A binder at this site on a nucleotidyltransferase domain-containing protein from Magnetococcales faced a mixed chemical problem: covering greasy side chains while satisfying exposed backbone and nearby charges. Every structure and effect described here was computed, and none was measured.

Target sequence: MVAPDIVRTIKNYLNRLEERGMPVAFGVLYGSFSRGDEHADSDVDLVVVSPRFDNPDSWSDTELLWETTVFTDSRIEPVGVGLKQWHEEDGIPLIEIARREGRIIQPY

Starting nanobody: EVQLQASGGGLVQAGGSLRLSCAASRSIASAVIVGWYRQAPGKQRELVASIYNGRIINYPDSVKGRFAISRDNAENTVYLQMNSLKPEDTAVYYCNTLFEPQEEFWGQGTQVTVSS

The predicted pose of the binder on its target:
Amino acid sequence: MVAPDIVRTIKNYLNRLEERGMPVAFGVLYGSFSRGDEHADSDVDLVVVSPRFDNPDSWSDTELLWETTVFTDSRIEPVGVGLKQWHEEDGIPLIEIARREGRIIQPY
Amino acid sequence: EVQLQASGGGLVQAGGSLRLSCAASRSIASAVIVGWYRQAPGKQRELVASIYNGRIINYPDSVKGRFAISRDNAENTVYLQMNSLKPEDTAVYYCNTLFEPQEEFWGQGTQVTVSS
Repeated sequence: MVAPDIVRTIKNYLNRLEERGMPVAFGVLYGSFSRGDEHADSDVDLVVVSPRFDNPDSWSDTELLWETTVFTDSRIEPVGVGLKQWHEEDGIPLIEIARREGRIIQPY
Repeated sequence: EVQLQASGGGLVQAGGSLRLSCAASRSIASAVIVGWYRQAPGKQRELVASIYNGRIINYPDSVKGRFAISRDNAENTVYLQMNSLKPEDTAVYYCNTLFEPQEEFWGQGTQVTVSS
């Protein structure tokens, strides 16, 4: 069971991304927090699914992901994934893990 | 449990239009994803339209400009307007909803057949 505190932290992070101009389809929490085997030093592994990442030439959106962790929770390790990539990409282990075991979290 | 009932399919000539409806047994206002998929015989199910967070809309290139997804929260209904239909659009069309944290529901589907 994923702890309510981490879900609230992630929703706040996703909302802050939207406030800073990034439309967010949903987040996907994966890794130790998704499995419930986290410890005090665990990163919060998060995929951020957004149409902004359908345009791979815009690396400034990746910088926004990391900047936003500073204002919310520095344990968050965000990875941006486009809508096309989320639905169509095959063979990238991180995306396959997120699809298989991730917990979907919407910004609101 | 959410039950989804897709309807509006049928036989249509190439170049024609159809509107599919998907009625949900409870509110879809809080759904993370509302979408339409299709599956032709011998092919894998593929996405044809989706709404995320009630406001972000996605279409694959194969239908972009021809299909339009919408929803009516008061009626708990999702629509797919399909224009300029082609024979390759022939498939069973399924509606789908996903709610946090991973509650996914599918309709039974409605057949769309586009004749040349």

Numbering runs sequentially along each chain, without an antibody scheme. Each mutant was built from and compared with the incumbent, the best design up to that point.

## Mutant 1: position 55

Tyrosine in place of the binder's Arg55 was predicted to reduce affinity sharply. This CDR2 arginine had formed a salt bridge with target Glu18 and had both touched and hydrogen-bonded to target Tyr108. The mutant could not be placed reliably, perhaps because a neutral ring cannot replace the charge pair.

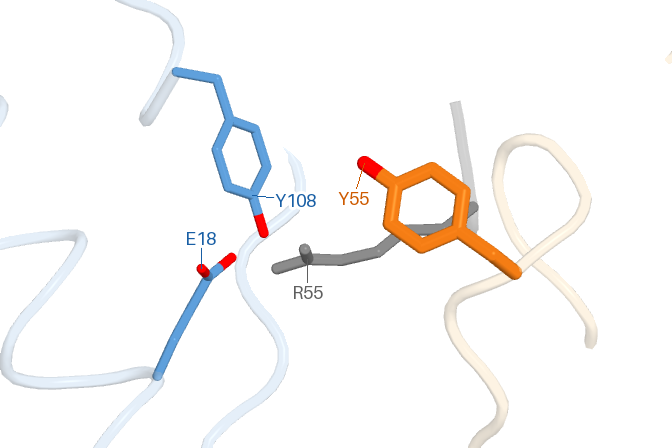
Tyrosine in place of Arg55 near target Glu18 and Tyr108, with the old side chain gray, the new one orange and target residues blue. These views use one predicted model apiece and draw its polar contacts as dashes; a bond that most other predictions lack is treated as absent in the text.

## Mutant 2: position 33

Per the model, phenylalanine in place of Ile33 in CDR1 boosted affinity. Isoleucine had rested against target Phe26, whereas the ring met target His87. The longer, flat side chain plausibly suited the histidine ring. This mutant became the incumbent.

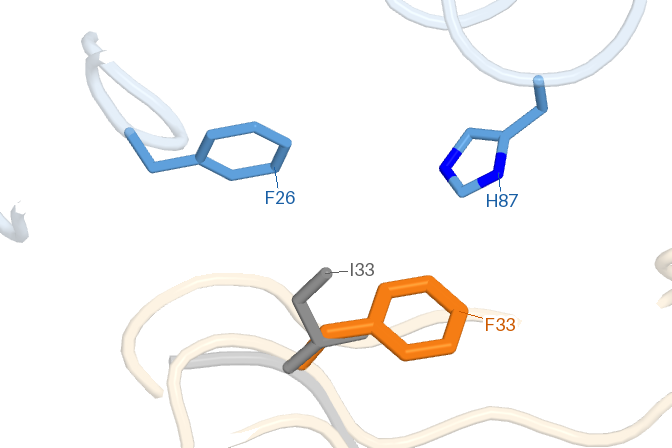
Phenylalanine in place of Ile33, with target Phe26 and His87.

## Mutant 3: positions 30 and 52

With glutamine in place of Ser30 and methionine in place of Tyr52, the result was a large loss in predicted binding. Ser30 in CDR1 had only grazed target Gln106. Tyr52 in CDR2 had lain against target Ala25, Phe26, Leu83 and His87, hydrogen-bonding to the last. No dependable complex emerged. Losing the tyrosine was the likelier cause, though the swaps were not separated.

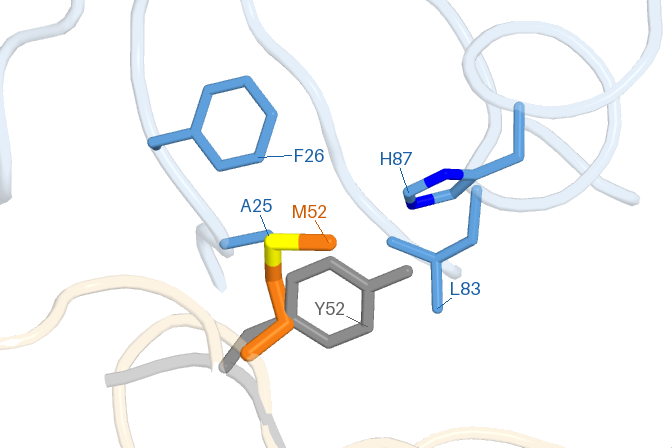
Methionine in place of Tyr52, overlaid on the earlier pose with target Ala25, Phe26, Leu83 and His87.

## Mutant 4: positions 32 and 102

With tyrosine in place of Val32 and serine in place of Gln102, the binder was expected to underperform the incumbent badly. The CDR1 tyrosine kept valine's target partners, Phe26, Ile104 and Gln106. In CDR3, glutamine had hydrogen-bonded to the backbone of target Arg99 and Gly102, while serine made no lasting contact. Serine may have been too short, but crowding by the tyrosine could not be excluded.

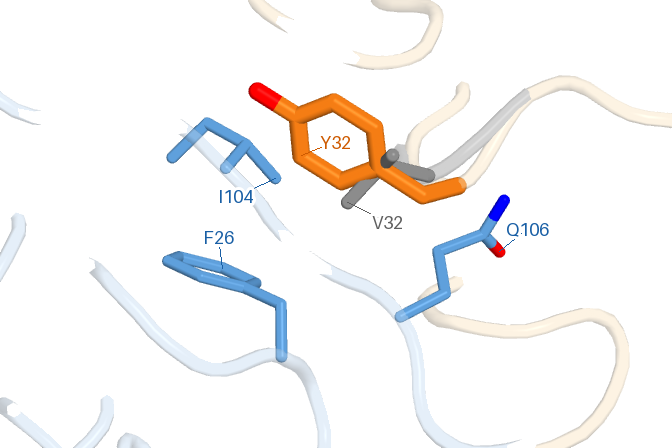
Tyrosine in place of Val32, with target Phe26, Ile104 and Gln106.

## Mutant 5: positions 52 and 56

For the binder carrying histidine in place of Tyr52 and tyrosine in place of Ile56, modelled association was strongly disfavored. Ile56 in CDR2 had covered target Pro23, Val24, Ala25 and Pro51. The mutant's position was uncertain. Histidine may have fallen short of Tyr52's partners, or the new tyrosine may have overfilled isoleucine's nonpolar patch.

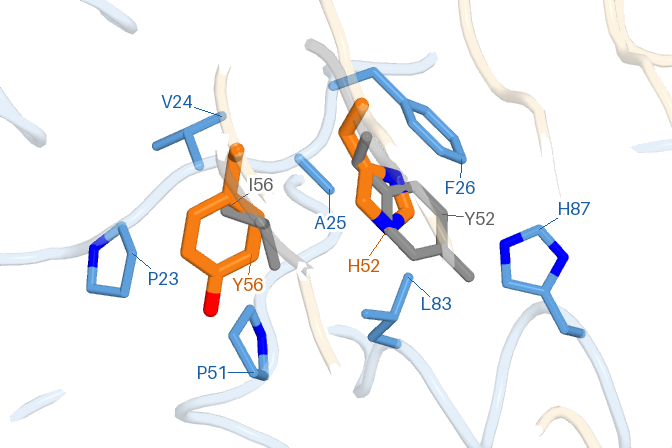
Tyrosine in place of Ile56 and histidine in place of Tyr52, with target Pro23, Val24, Ala25, Phe26, Pro51, Leu83 and His87.

## Mutant 6: position 101

Asparagine in place of Pro101 probably impaired binding, according to the prediction. The CDR3 proline had leaned on target Arg103 and shared a backbone hydrogen bond with target Ile104. Asparagine held neither. The binder's Glu100 and Gln102 also lost packing against target Ile105 and Gly102, respectively, although its Arg55 gained packing on target Tyr108. Proline's rigidity may have kept the loop aligned with the target strand.

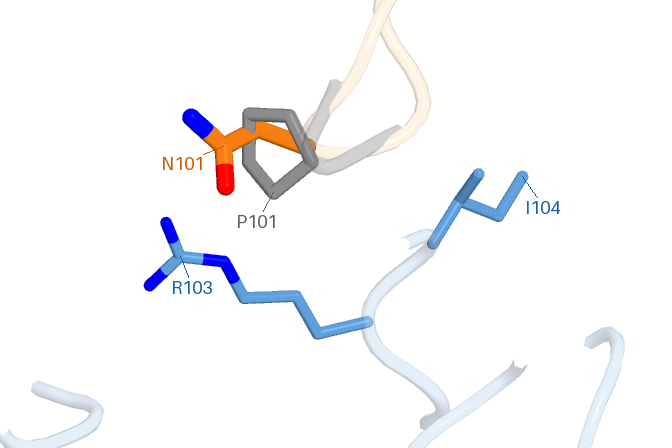
Asparagine in place of Pro101, with target Arg103 and Ile104.

## Mutant 7: positions 56 and 101

Proline in place of Ile56, together with methionine in place of Pro101, greatly reduced predicted affinity. The model found no trustworthy arrangement. The first swap shortened a nonpolar side chain and constrained CDR2, while the second removed CDR3's rigid contact with target Arg103 and Ile104. Either could have been responsible.

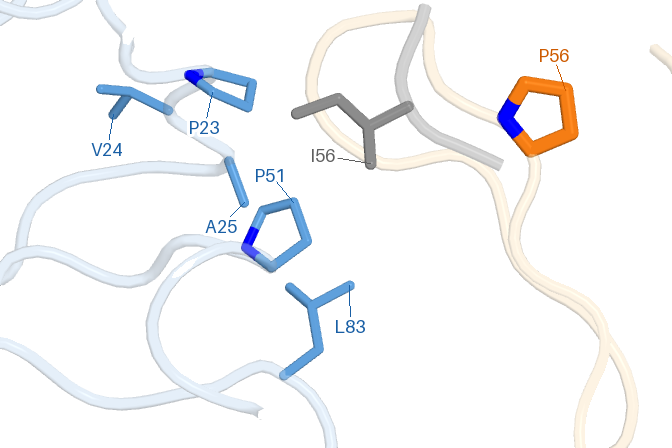
Proline in place of Ile56, overlaid on the earlier pose with target Pro23, Val24, Ala25, Pro51 and Leu83.

## Mutant 8: position 53

Per the model, leucine in place of Asn53 lowered affinity steeply. This CDR2 asparagine had hydrogen-bonded to the backbone of target Val24 and Ala25 and touched target Pro107. The mutant had no reliable placement. Leucine is similar in size but cannot form side-chain hydrogen bonds, suggesting that polarity mattered here.

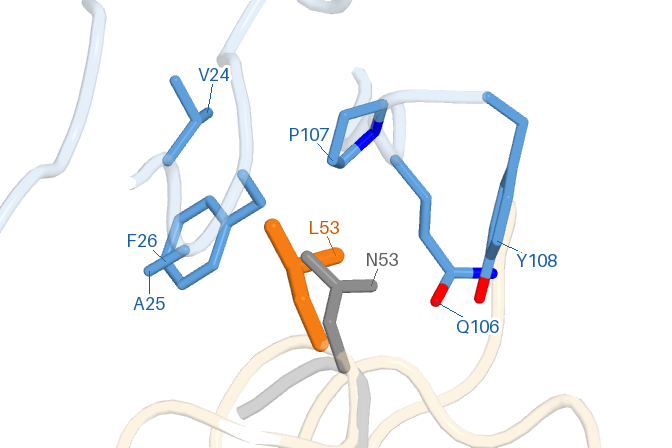
Leucine in place of Asn53, overlaid on the earlier pose with target Val24, Ala25, Phe26, Gln106, Pro107 and Tyr108.

## Mutant 9: position 52

For phenylalanine in place of Tyr52, computed binding showed a large loss relative to the incumbent. The swap removed only the hydroxyl, yet the complex became uncertain. This suggested that the hydrogen bond to target His87 mattered, and that a ring alone was insufficient.

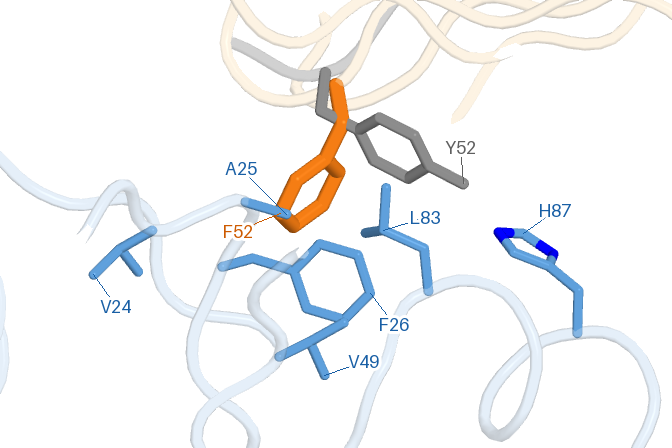
Phenylalanine in place of Tyr52, overlaid on the earlier pose with target Val24, Ala25, Phe26, Val49, Leu83 and His87.

## Mutant 10: position 52

With arginine in place of Tyr52, the binder was expected to trail the incumbent by far. No convincing complex formed. Arginine can donate hydrogen bonds, but its flexible, charged chain probably suited target Ala25, Phe26 and Leu83 poorly. The position seemed to need ring and hydroxyl together.

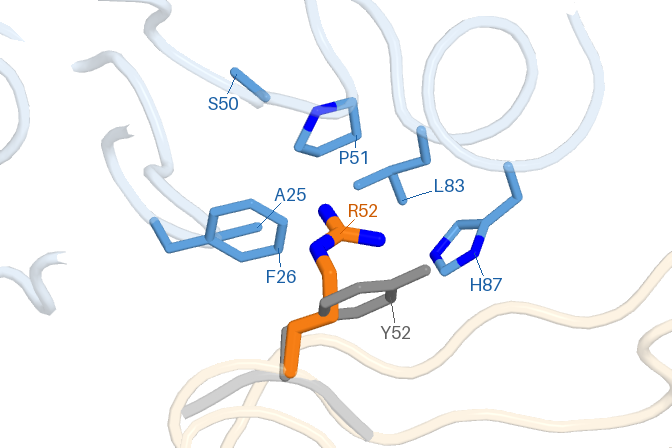
Arginine in place of Tyr52, overlaid on the earlier pose with target Ala25, Phe26, Ser50, Pro51, Leu83 and His87.

## Mutant 11: position 53

Phenylalanine in place of Asn53 left modelled association heavily disfavored. The binder could not be positioned with certainty. Like leucine, phenylalanine presumably brought a nonpolar group to a polar spot beside the target's backbone, this time with added bulk.

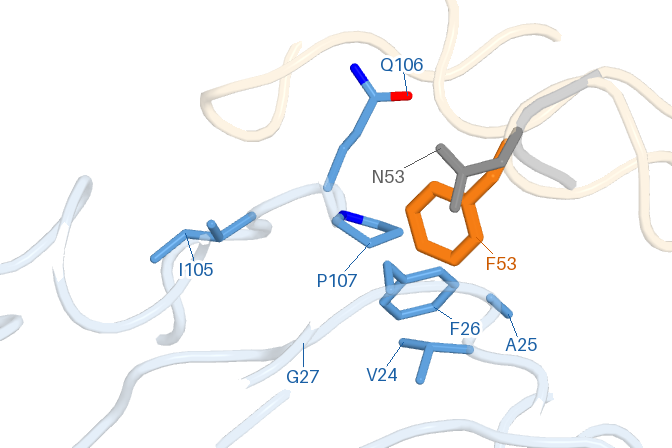
Phenylalanine in place of Asn53, overlaid on the earlier pose with target Val24, Ala25, Phe26, Gly27, Ile105, Gln106 and Pro107.

## Mutant 12: positions 58 and 102

Serine in place of Asn58 and leucine in place of Gln102 were together predicted to impair binding severely. Asn58 in CDR2 had touched target Leu83, and Gln102 had bonded to target backbone. The new geometry was unresolved. Serine has less reach and leucine lacks the amide, so both swaps remained suspects.

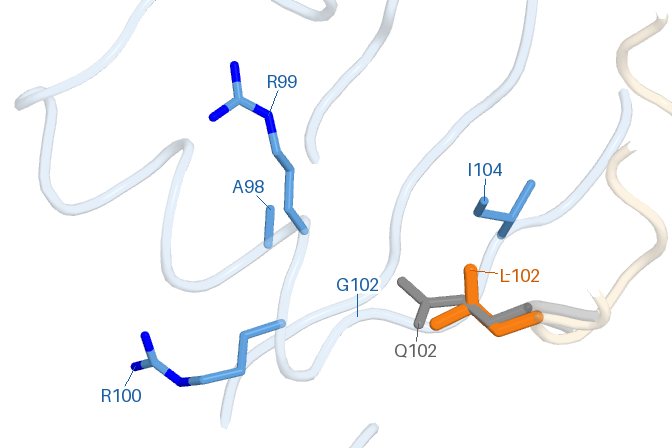
Leucine in place of Gln102, overlaid on the earlier pose with target Ala98, Arg99, Arg100, Gly102 and Ile104.

## Mutant 13: position 33

Tryptophan in place of Phe33 was a strongly affinity-reducing change in the model. Phenylalanine had sat against target His87, but the mutant found no dependable fit. The space may have admitted a single ring but not a fused pair.

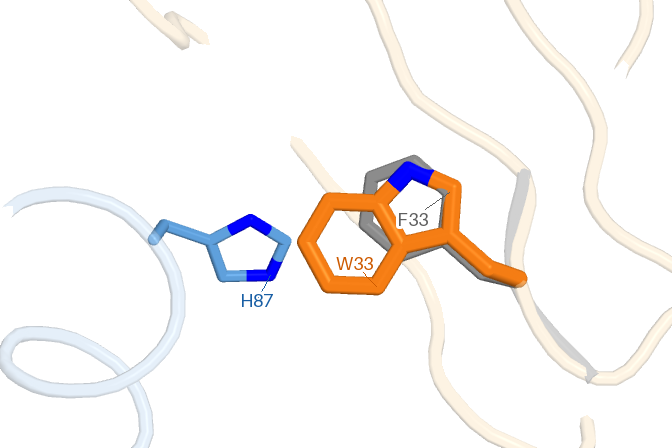
Tryptophan in place of Phe33, overlaid on the earlier pose with target His87.

## Mutant 14: positions 34 and 98

Per the model, threonine in place of Val34 with methionine in place of Leu98 raised affinity. Neither residue at CDR1 position 34 steadily touched the target. In CDR3, methionine kept leucine's contact with target Ile104 and also reached target Phe26, plausibly through its longer, flexible chain.

The binder's Glu100 traded a salt bridge with target Lys11 for one with Arg103 and gained a hydrogen bond to the target's Ile104 backbone. Binder Arg55 gained packing on target Tyr108, while Asn53 lost its bonds to the target's Val24 and Ala25 backbone, so those particular bonds appeared dispensable. Neither swap could be credited alone, and both passed into the new incumbent.

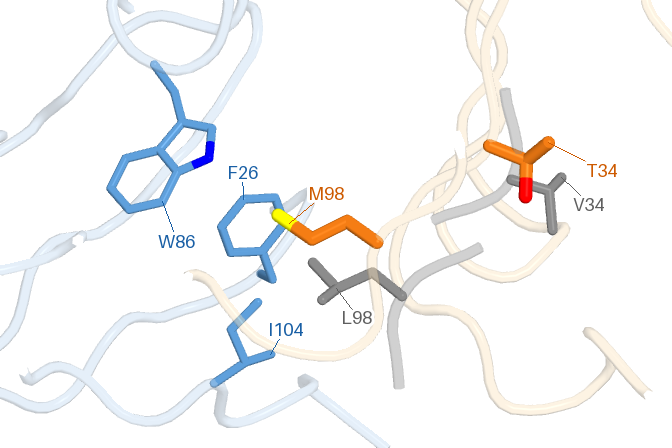
Methionine in place of Leu98 and threonine in place of Val34, with target Phe26, Trp86 and Ile104.

## Mutant 15: position 102

For glutamate in place of Gln102, the result was a large loss in predicted binding. Glutamine had hydrogen-bonded to the backbone of target Arg99, Arg100 and Gly102. Glutamate kept no stable contact, and the binder sat differently. A carboxylate cannot donate hydrogen bonds to backbone carbonyls, which may explain why the nearby arginines did not compensate.

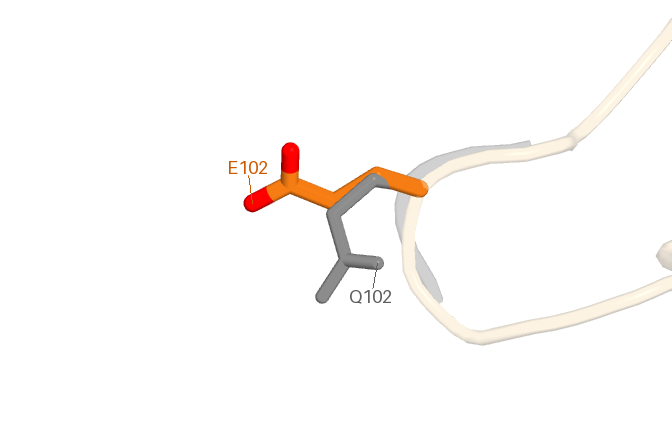
Glutamate in place of Gln102, with the old binder overlaid on the new pose and no target residue close enough to draw.

## Mutant 16: positions 33 and 100

With tyrosine in place of Phe33 and lysine in place of Glu100, the binder was expected to fall far behind the incumbent. Its placement was unreliable. Lysine put a positive charge where glutamate had paired with target Arg103, and tyrosine added a hydroxyl to the ring that had met target His87. Repulsion was a plausible cause, but neither swap was tested alone.

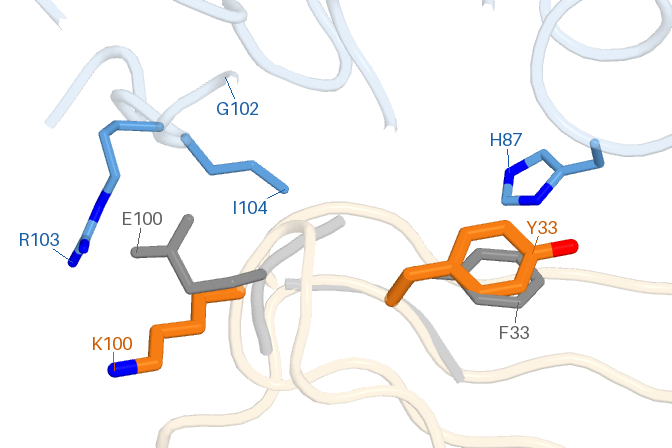
Lysine in place of Glu100 and tyrosine in place of Phe33, overlaid on the earlier pose with target His87, Gly102, Arg103 and Ile104.

## What the predictions favored

The best design was mutant 14, which carried Phe33, Thr34 and Met98. It had a confidently modelled interface and was predicted to bind far better than the starting nanobody.

Final nanobody: EVQLQASGGGLVQAGGSLRLSCAASRSIASAVFTGWYRQAPGKQRELVASIYNGRIINYPDSVKGRFAISRDNAENTVYLQMNSLKPEDTAVYYCNTMFEPQEEFWGQGTQVTVSS

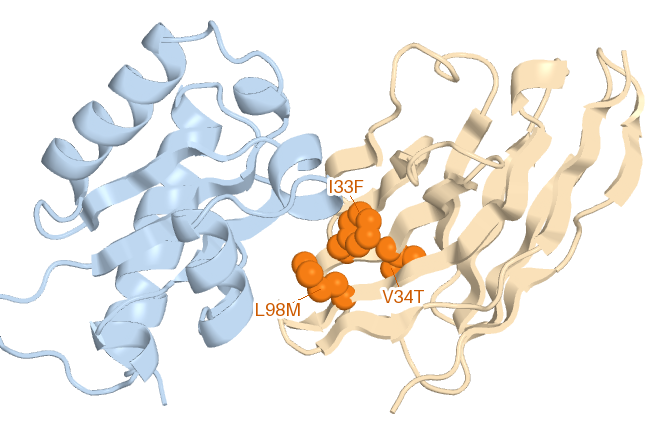
The final complex, with the target pale blue, the binder pale orange and side chains that differ from the start as orange spheres.

The predictions favored nonpolar cover for target Phe26 and Ile104, supplied by binder Val32 and Met98, with Ile56 over target Pro23 through Ala25. Around target His87 they favored phenylalanine at binder position 33 and tyrosine, hydroxyl included, at 52. The binder's Arg55 and Glu100 matched the charges of target Glu18 and Arg103. Position 53 suited a small polar amide, finally bonded to target Gln106. Position 101 suited rigid proline, and 102 a neutral amide able to reach target backbone.

The changes to avoid, on these predictions, were tryptophan at 33, phenylalanine or arginine at 52, greasy side chains at 53, tyrosine at 55, asparagine at 101 and an acid at 102. Evidence for keeping Val32, Ile56, Asn58 and Glu100 was weaker, because they were changed only in double swaps.